# Designing a minibinder for the putative regulator ycf27

How can a small helical protein grip a surface that mixes nonpolar side chains, acidic groups and exposed loop backbone? Nonpolar groups need a matching shape, while polar groups need partners to replace the water they lose. A site on the putative transcriptional regulator ycf27 from Micromonosporaceae poses this problem.

Target sequence: MNENLILIADDDADVRDLLSVSLEAAGFRAVGAKDGHTAARILTVAKPIGMITDVRMPAMNGMELCQLARSTPSVRDMAILMVSGNSHAYDVDAGMISGADGYLAKPLTPKDLVAELQNLISRRHPAA

Starting binder, 83 residues: MKIDFRKIFEEMLAELEELRRQTDNPDDIRQIEKGIRKVREMMAYAGPDNPLDEEGELATRAYIRYMRRWIRRMRRRIRRRNQ

The predicted pose of the binder on its target:
């Protein structure tokens, strides 16, 4: 896995921009995908250490993307953080069943996002 | 020249409080109140008494763009519900 690369899967360009800037300020490199098909291709090629994915996206939704990552040996241990504009409890449960490690509801702040992602990466890869 | 982010955030708070008064939908109210809390957190972080480095200013500008669009989408949703 690429130790400082984060995949951002979200069809909202403003969200991708906010997340990219926030992650780069924290010392990560970020790569964006505007749909799940593109995100799935980046997963297999770039092998990021973490992914931030929206629940709802064109082509392949975030839950399907989580399931794909967990069934792909080269990235099945990557940290996965889901983000959503919907805060219903059943969406959180479904995301965790699909393989996500954490969940944040929009609207986001850079501080909350980076802190949670760093925590999830640390739990997956304690020897960084 | 330094940018005074406080005025921008104060304008956002006023806009969010106006939107809260325009809806009685519980989900809209919950999201707006969360937005108000997050903007107040950013006001404390990016206030004139806490100078930001270049990376902090860039992140704050990106947050402002994100929140303005989020507020605009919320306003459209509330207007649609009120029809």
């Amino acid at each position: 896995m690429n130790e400082n690369l984060i995949l951002i899967a979200d069809d909202d360009a403003d969200v991708r921009d906010l997340l990219s800037v926030s992650l780069e300020a924290a010392g990560f490199r970020a790569v964006g995908a505007k749909d799940g098909h593109t995100a799935a291709r980046i997963l297999t090629v770039a092998k990021p250490i973490g992914m931030i994915t929206d629940v709802r996206m064109p082509a392949m939704n975030g839950m399907e993307l989580c399931q794909l990552a967990r069934s792909t040996p080269s990235v099945r241990d990557m940290a996965i953080l889901m983000v959503s504009g919907n805060s219903h409890a059943y969406d959180v449960d479904a995301g965790m069943i699909s393989g996500a490690d954490g969940y944040l509801a929009k609207p986001l702040t850079p501080k909350d996002l980076v802190a949670e992602l760093q925590n999830l990466i640390s739990r997956r890869h304690p020897a960084a | 020249m330094k940018i005074d982010f406080r005025k921008i955030f104060e304008e956002m708070l006023a806009e969010l409080e106006e939107l809260r008064r325009q809806t009685d939908n519980p989900d809209d109210i919950r999201q707006i109140e969360k937005g108000i809390r997050k903007v107040r957190e950013m006001m404390a972080y990016a206030g004139p008494d806490n100078p930001l480095d270049e990376e902090g200013e860039l992140a704050t500008r990106a947050y402002i763009r994100y929140m303005r669009r989020w507020i605009r989408r919320m306003r459209r949703r509330i207007r649609r519900r009120n029809q």

All structures and binding effects here are computed, and however plausible, none has been measured. Substitutions are always in the binder, and each variant is built on and compared with the working design, the best so far. The starting binder has no reliable modelled position on the target.

## The binder's second and third helices

What does Q31L+L58M do, making a helix 2 glutamine nonpolar and a helix 3 leucine more flexible? Neither original residue has a defined partner.

Prediction: Predicted binding is essentially unchanged. The binder's position stays uncertain, and the pair is dropped.

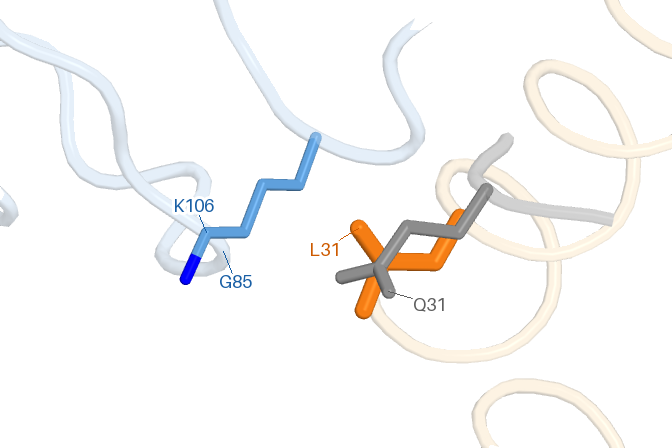
Q31L near target G85 and K106, with the old side chain gray, the new one orange and target residues blue. These views use one predicted model apiece and draw its polar contacts as dashes; the description keeps to bonds found in a majority of the models.

How does A59G+R73M fare, removing a methyl group and a positive charge from helix 3? Again, there are no dependable contacts to start from.

Prediction: Predicted affinity falls. Glycine may loosen the helix, but without a settled complex neither substitution can be blamed.

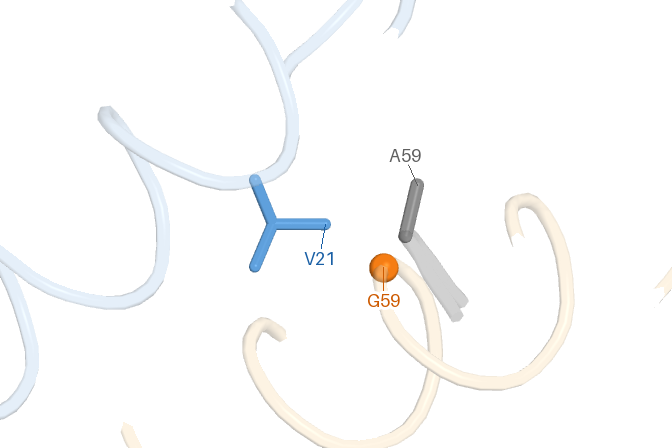
A59G near target V21.

What follows from P26E+I78V, in helices 2 and 3, where neither old residue has a known partner?

Prediction: Predicted affinity holds about level. Neither new side chain touches the target consistently, and the starting binder remains the working design.

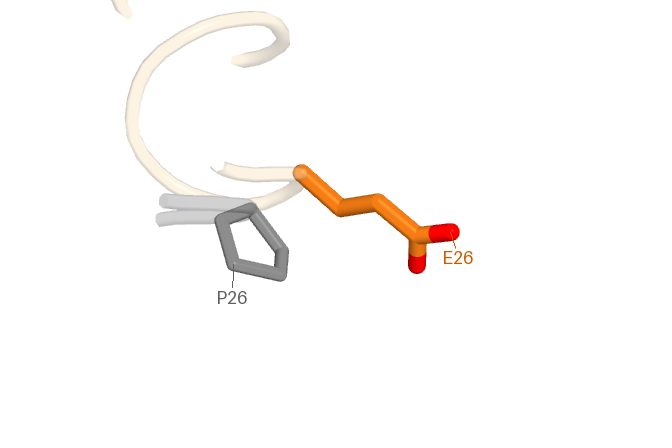
P26E, with no target residue close enough to draw.

What happens with K34H, which exchanges a helix 2 lysine of undefined contacts for a compact ring?

Prediction: Predicted binding is much stronger, and this becomes the working design. The binder now has a defined position, with H34 resting against target P107 and hydrogen bonding to the backbone of A105 and P107. A rigid polar ring probably suits this loop because it can both cover the proline and satisfy the backbone.

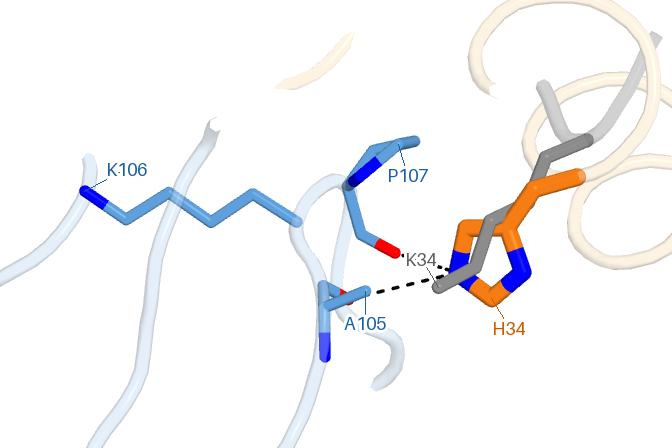
K34H beside target A105, K106 and P107.

## Helix 3 across the target's helices and loop

What is the effect of Y66V+R69Y? In helix 3, Y66 touches target D14, V15, L18, P107 and L108 and hydrogen bonds to the L108 backbone, while R69 forms a salt bridge with D14.

Prediction: Predicted affinity falls sharply, and the binder's placement becomes uncertain again. Valine is probably too short to span the tyrosine's site, although R69Y may share the blame.

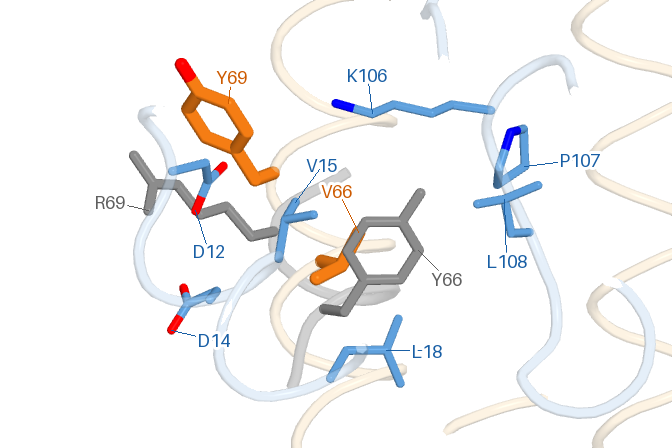
Y66V+R69Y amid target D12, D14, V15, L18 and K106 to L108.

And Y66F alone, which keeps the ring but removes the hydroxyl that bonds to target L108?

Prediction: Predicted binding is weaker. F66 lies against target V15, L18, K106 and P107 but makes no hydrogen bond, and binder Q31 loses its bond to the G85 backbone. The hydroxyl appears to help hold the binder in register, so tyrosine stays.

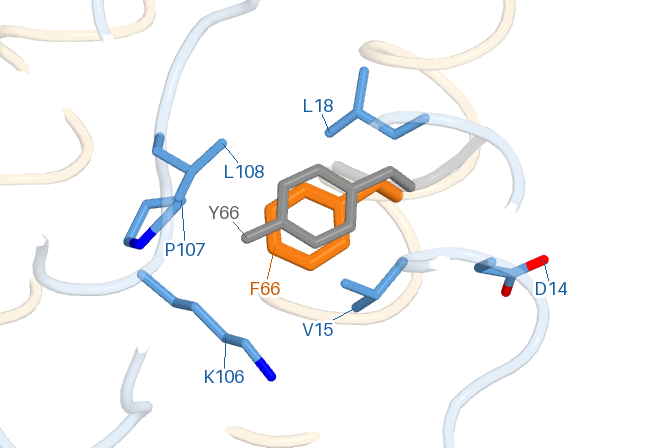
Y66F amid target D14, V15, L18 and K106 to L108.

What comes of E55Q+A59I, also in helix 3? E55 rests on target A25, and A59 only grazes L18, V21 and P110.

Prediction: Predicted affinity rises, and both substitutions are carried forward. Q55 still meets target A25, while I59 fits against V21, S22 and P110. Binder M42 and Y63 gain contact with target P110 and L18 respectively, though some other contacts lapse. Isoleucine plausibly fills space that alanine left empty, but removing the charge at 55 could also help.

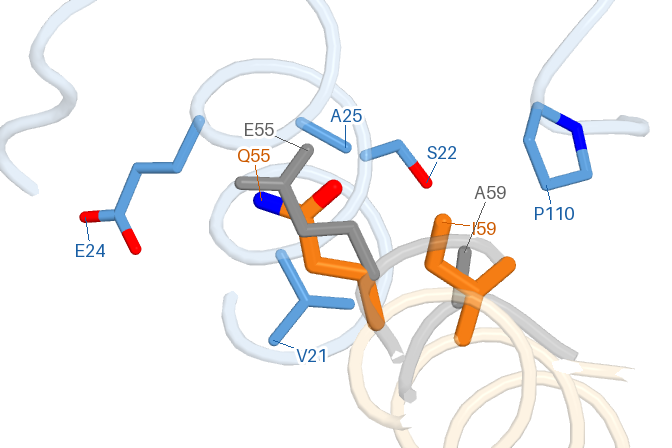
E55Q+A59I beside target V21, S22, E24, A25 and P110.

## The proline loop and the acidic edge

How does G35F fare, placing a ring where a helix 2 glycine just brushes target P107?

Prediction: Predicted binding is far weaker. F35 does contact P107, but binder H34 loses its bond to target A105, and binder K38 loses both its T109 contact and its D112 salt bridge. The added bulk probably pries helix 2 off the loop.

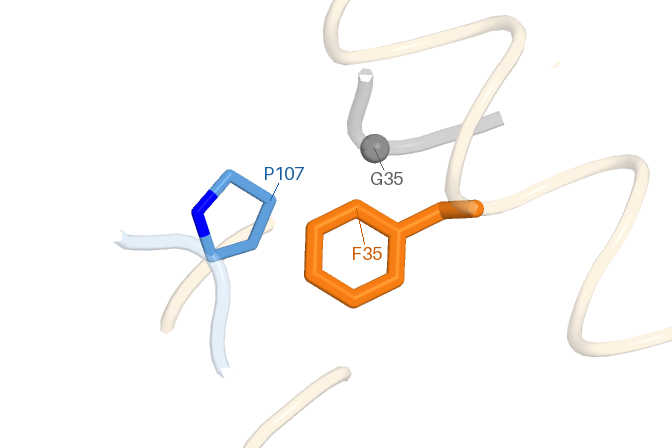
G35F beside target P107.

What does R73E do, reversing the charge of a helix 3 residue that forms a salt bridge with target D12?

Prediction: Predicted affinity scarcely moves, and R73 is retained. E73 sits near the like charge of D12, so this pairing seems to matter little, perhaps because water screens it.

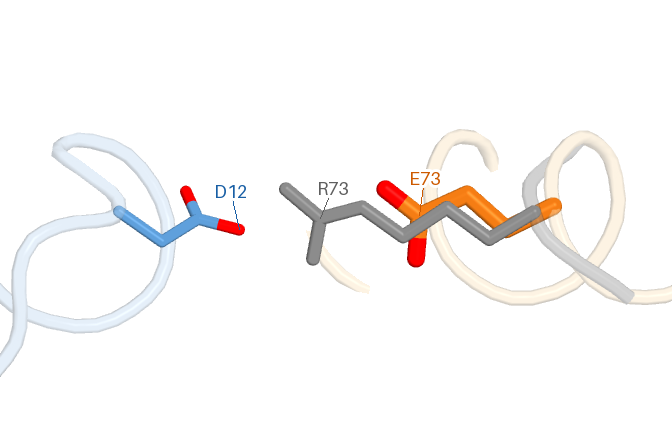
R73E beside target D12.

What about R65H+W70M in helix 3? R65 pairs with the charge of target D17, and W70 lies against P107.

Prediction: Predicted affinity falls. H65 touches and hydrogen bonds to target D14 instead, while M70 meets K106 and P107. Methionine may cover the proline less well than a flat ring does, but the two effects cannot be separated.

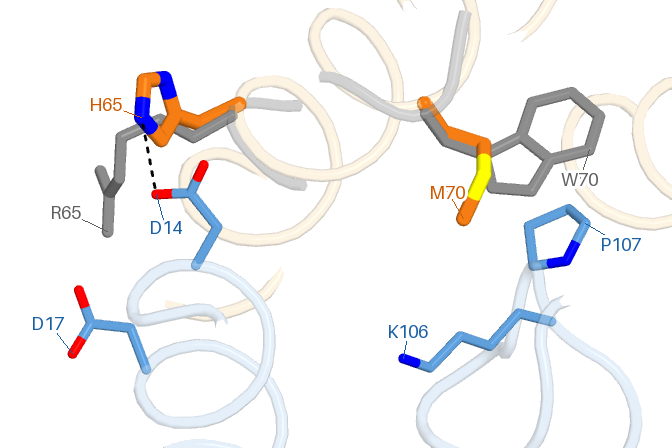
R65H+W70M near target D14, D17, K106 and P107.

How does the binder respond to R65Q+R69P? R65 forms a salt bridge with target D17, and R69 with D12 and D14.

Prediction: Predicted binding is about the same, so the working design stands. Q65 hydrogen bonds to target D14, which P69 hardly reaches. Binder L58 gains contact with target V21, and binder Y63 a bond to the L108 backbone. These may offset the lost salt bridges, though the contacts do not explain why a helix tolerates proline here.

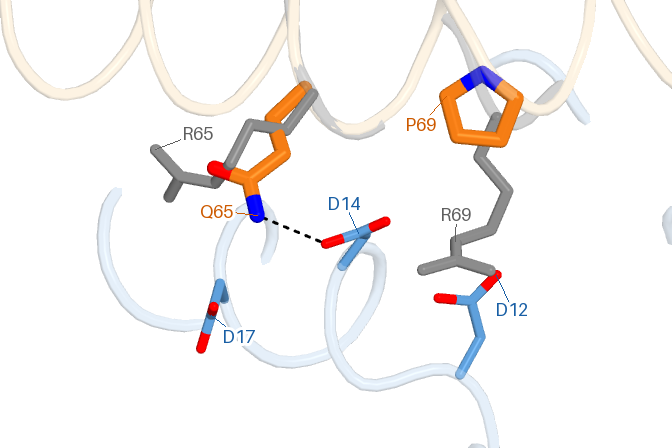
R65Q+R69P near target D12, D14 and D17.

What does R65Y do by itself, replacing the partner of target D17 with an aromatic residue?

Prediction: Predicted binding is weaker. Y65 leans on target D14, and binder R69 loses its salt bridge with D12. Since the glutamine variant held level, the trouble may be a rigid ring among these acids more than the missing charge.

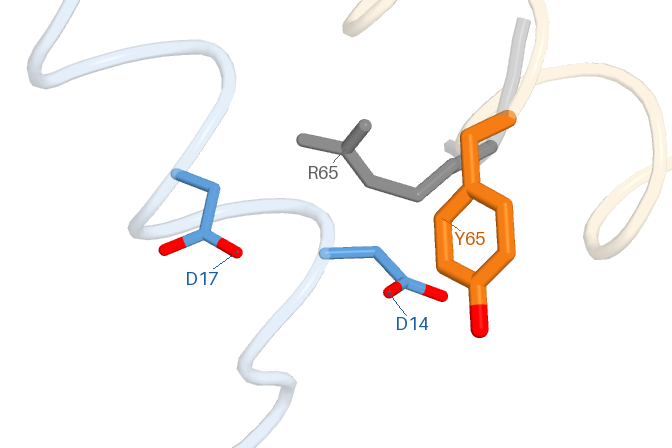
R65Y near target D14 and D17.

## The nonpolar face of helix 3

What happens when I59Y enlarges the side chain nestled against target V21, S22 and P110?

Prediction: Predicted affinity drops steeply. Y59 contacts target L18 and P110 but leaves V21 and S22, and binder M42 parts from P110. The space seems to fit a medium aliphatic group much better than a long ring.

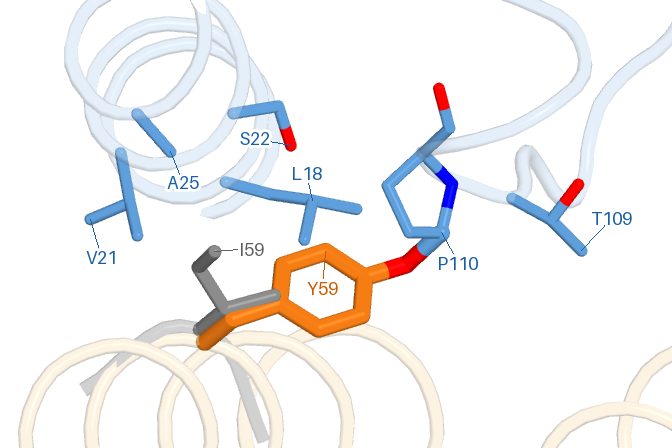
I59Y amid target L18, V21, S22, A25, T109 and P110.

What is the effect of W70F, which shrinks the ring lying on target P107?

Prediction: There is no appreciable change in predicted affinity, and W70 is kept. F70 still covers P107, suggesting that the smaller aromatic face is enough.

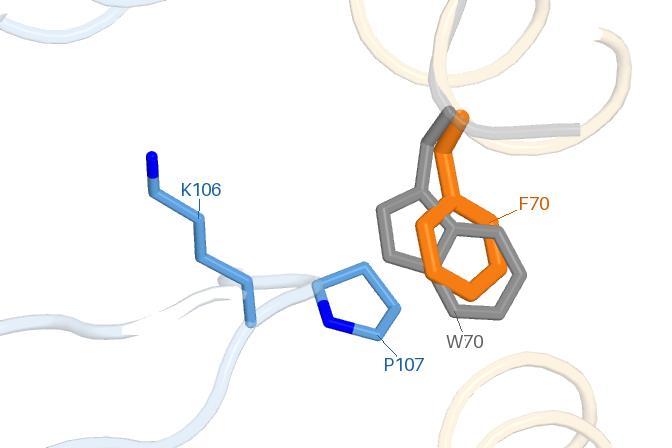
W70F beside target K106 and P107.

How does K2P+Y63W fare? K2, in a loop at the binder's N-terminus, has no lasting target contact, and Y63 in helix 3 touches target L18.

Prediction: Predicted binding is stronger, and the pair joins the working design. W63 keeps the L18 contact and hydrogen bonds to the target L108 backbone, while binder L58 reaches V21. P2 makes no steady contact, so the indole, with its broad face and NH donor, is the likelier cause, though it is not tested alone.

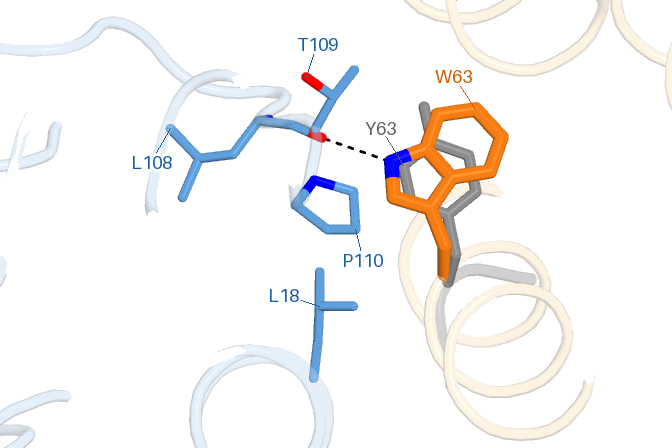
Y63W amid target L18, L108, T109 and P110.

What follows from E41L+W63F? E41 in helix 2 sits near the like charge of target D112, and W63 touches L18 and bonds to the L108 backbone.

Prediction: Predicted affinity falls, and both substitutions are dropped. L41 meets target T109, and F63 meets L18 and T109 but has no donor for L108. That lost bond may outweigh any relief of repulsion, although leucine could itself be a poor fit.

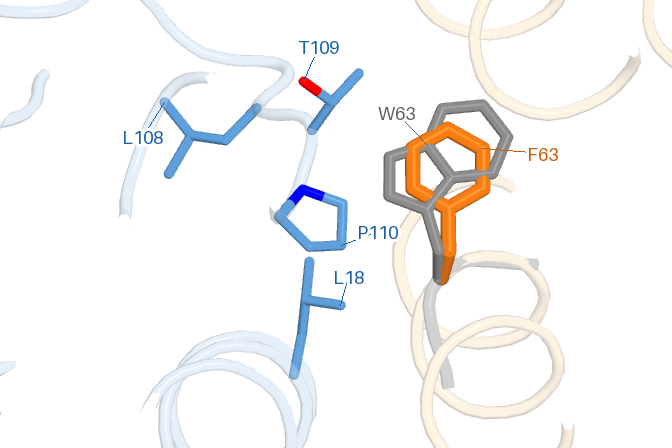
W63F amid target L18, L108, T109 and P110.

## What the target wants from a binder

The best design carries K2P+K34H+E55Q+A59I+Y63W. It has a confidently modelled interface and much stronger predicted binding than the start.

Final binder: MPIDFRKIFEEMLAELEELRRQTDNPDDIRQIEHGIRKVREMMAYAGPDNPLDEQGELITRAWIRYMRRWIRRMRRRIRRRNQ

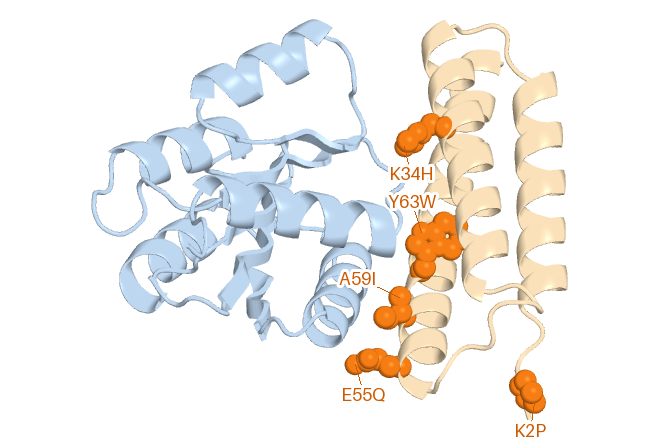
The whole final complex, with the target pale blue, the binder pale orange and side chains that differ from the start as orange spheres.

The predictions favor rings that both cover the target and hydrogen bond to its loop backbone. Binder H34 does this at target A105 and P107, and binder Y66 and, less certainly, W63 do it at L108 while covering L18. They also favor a medium nonpolar residue such as isoleucine at binder position 59, against target V21, S22 and P110. At position 70, either tryptophan or phenylalanine serves over target P107.

The salt bridges from binder R65, R69 and R73 to the target's acidic edge appear more negotiable. The predictions argue against bulk at binder position 35, where glycine lets helix 2 approach the loop, against tyrosine at 59 or 65, and against removing the hydrogen-bonding group at 66 and probably at 63.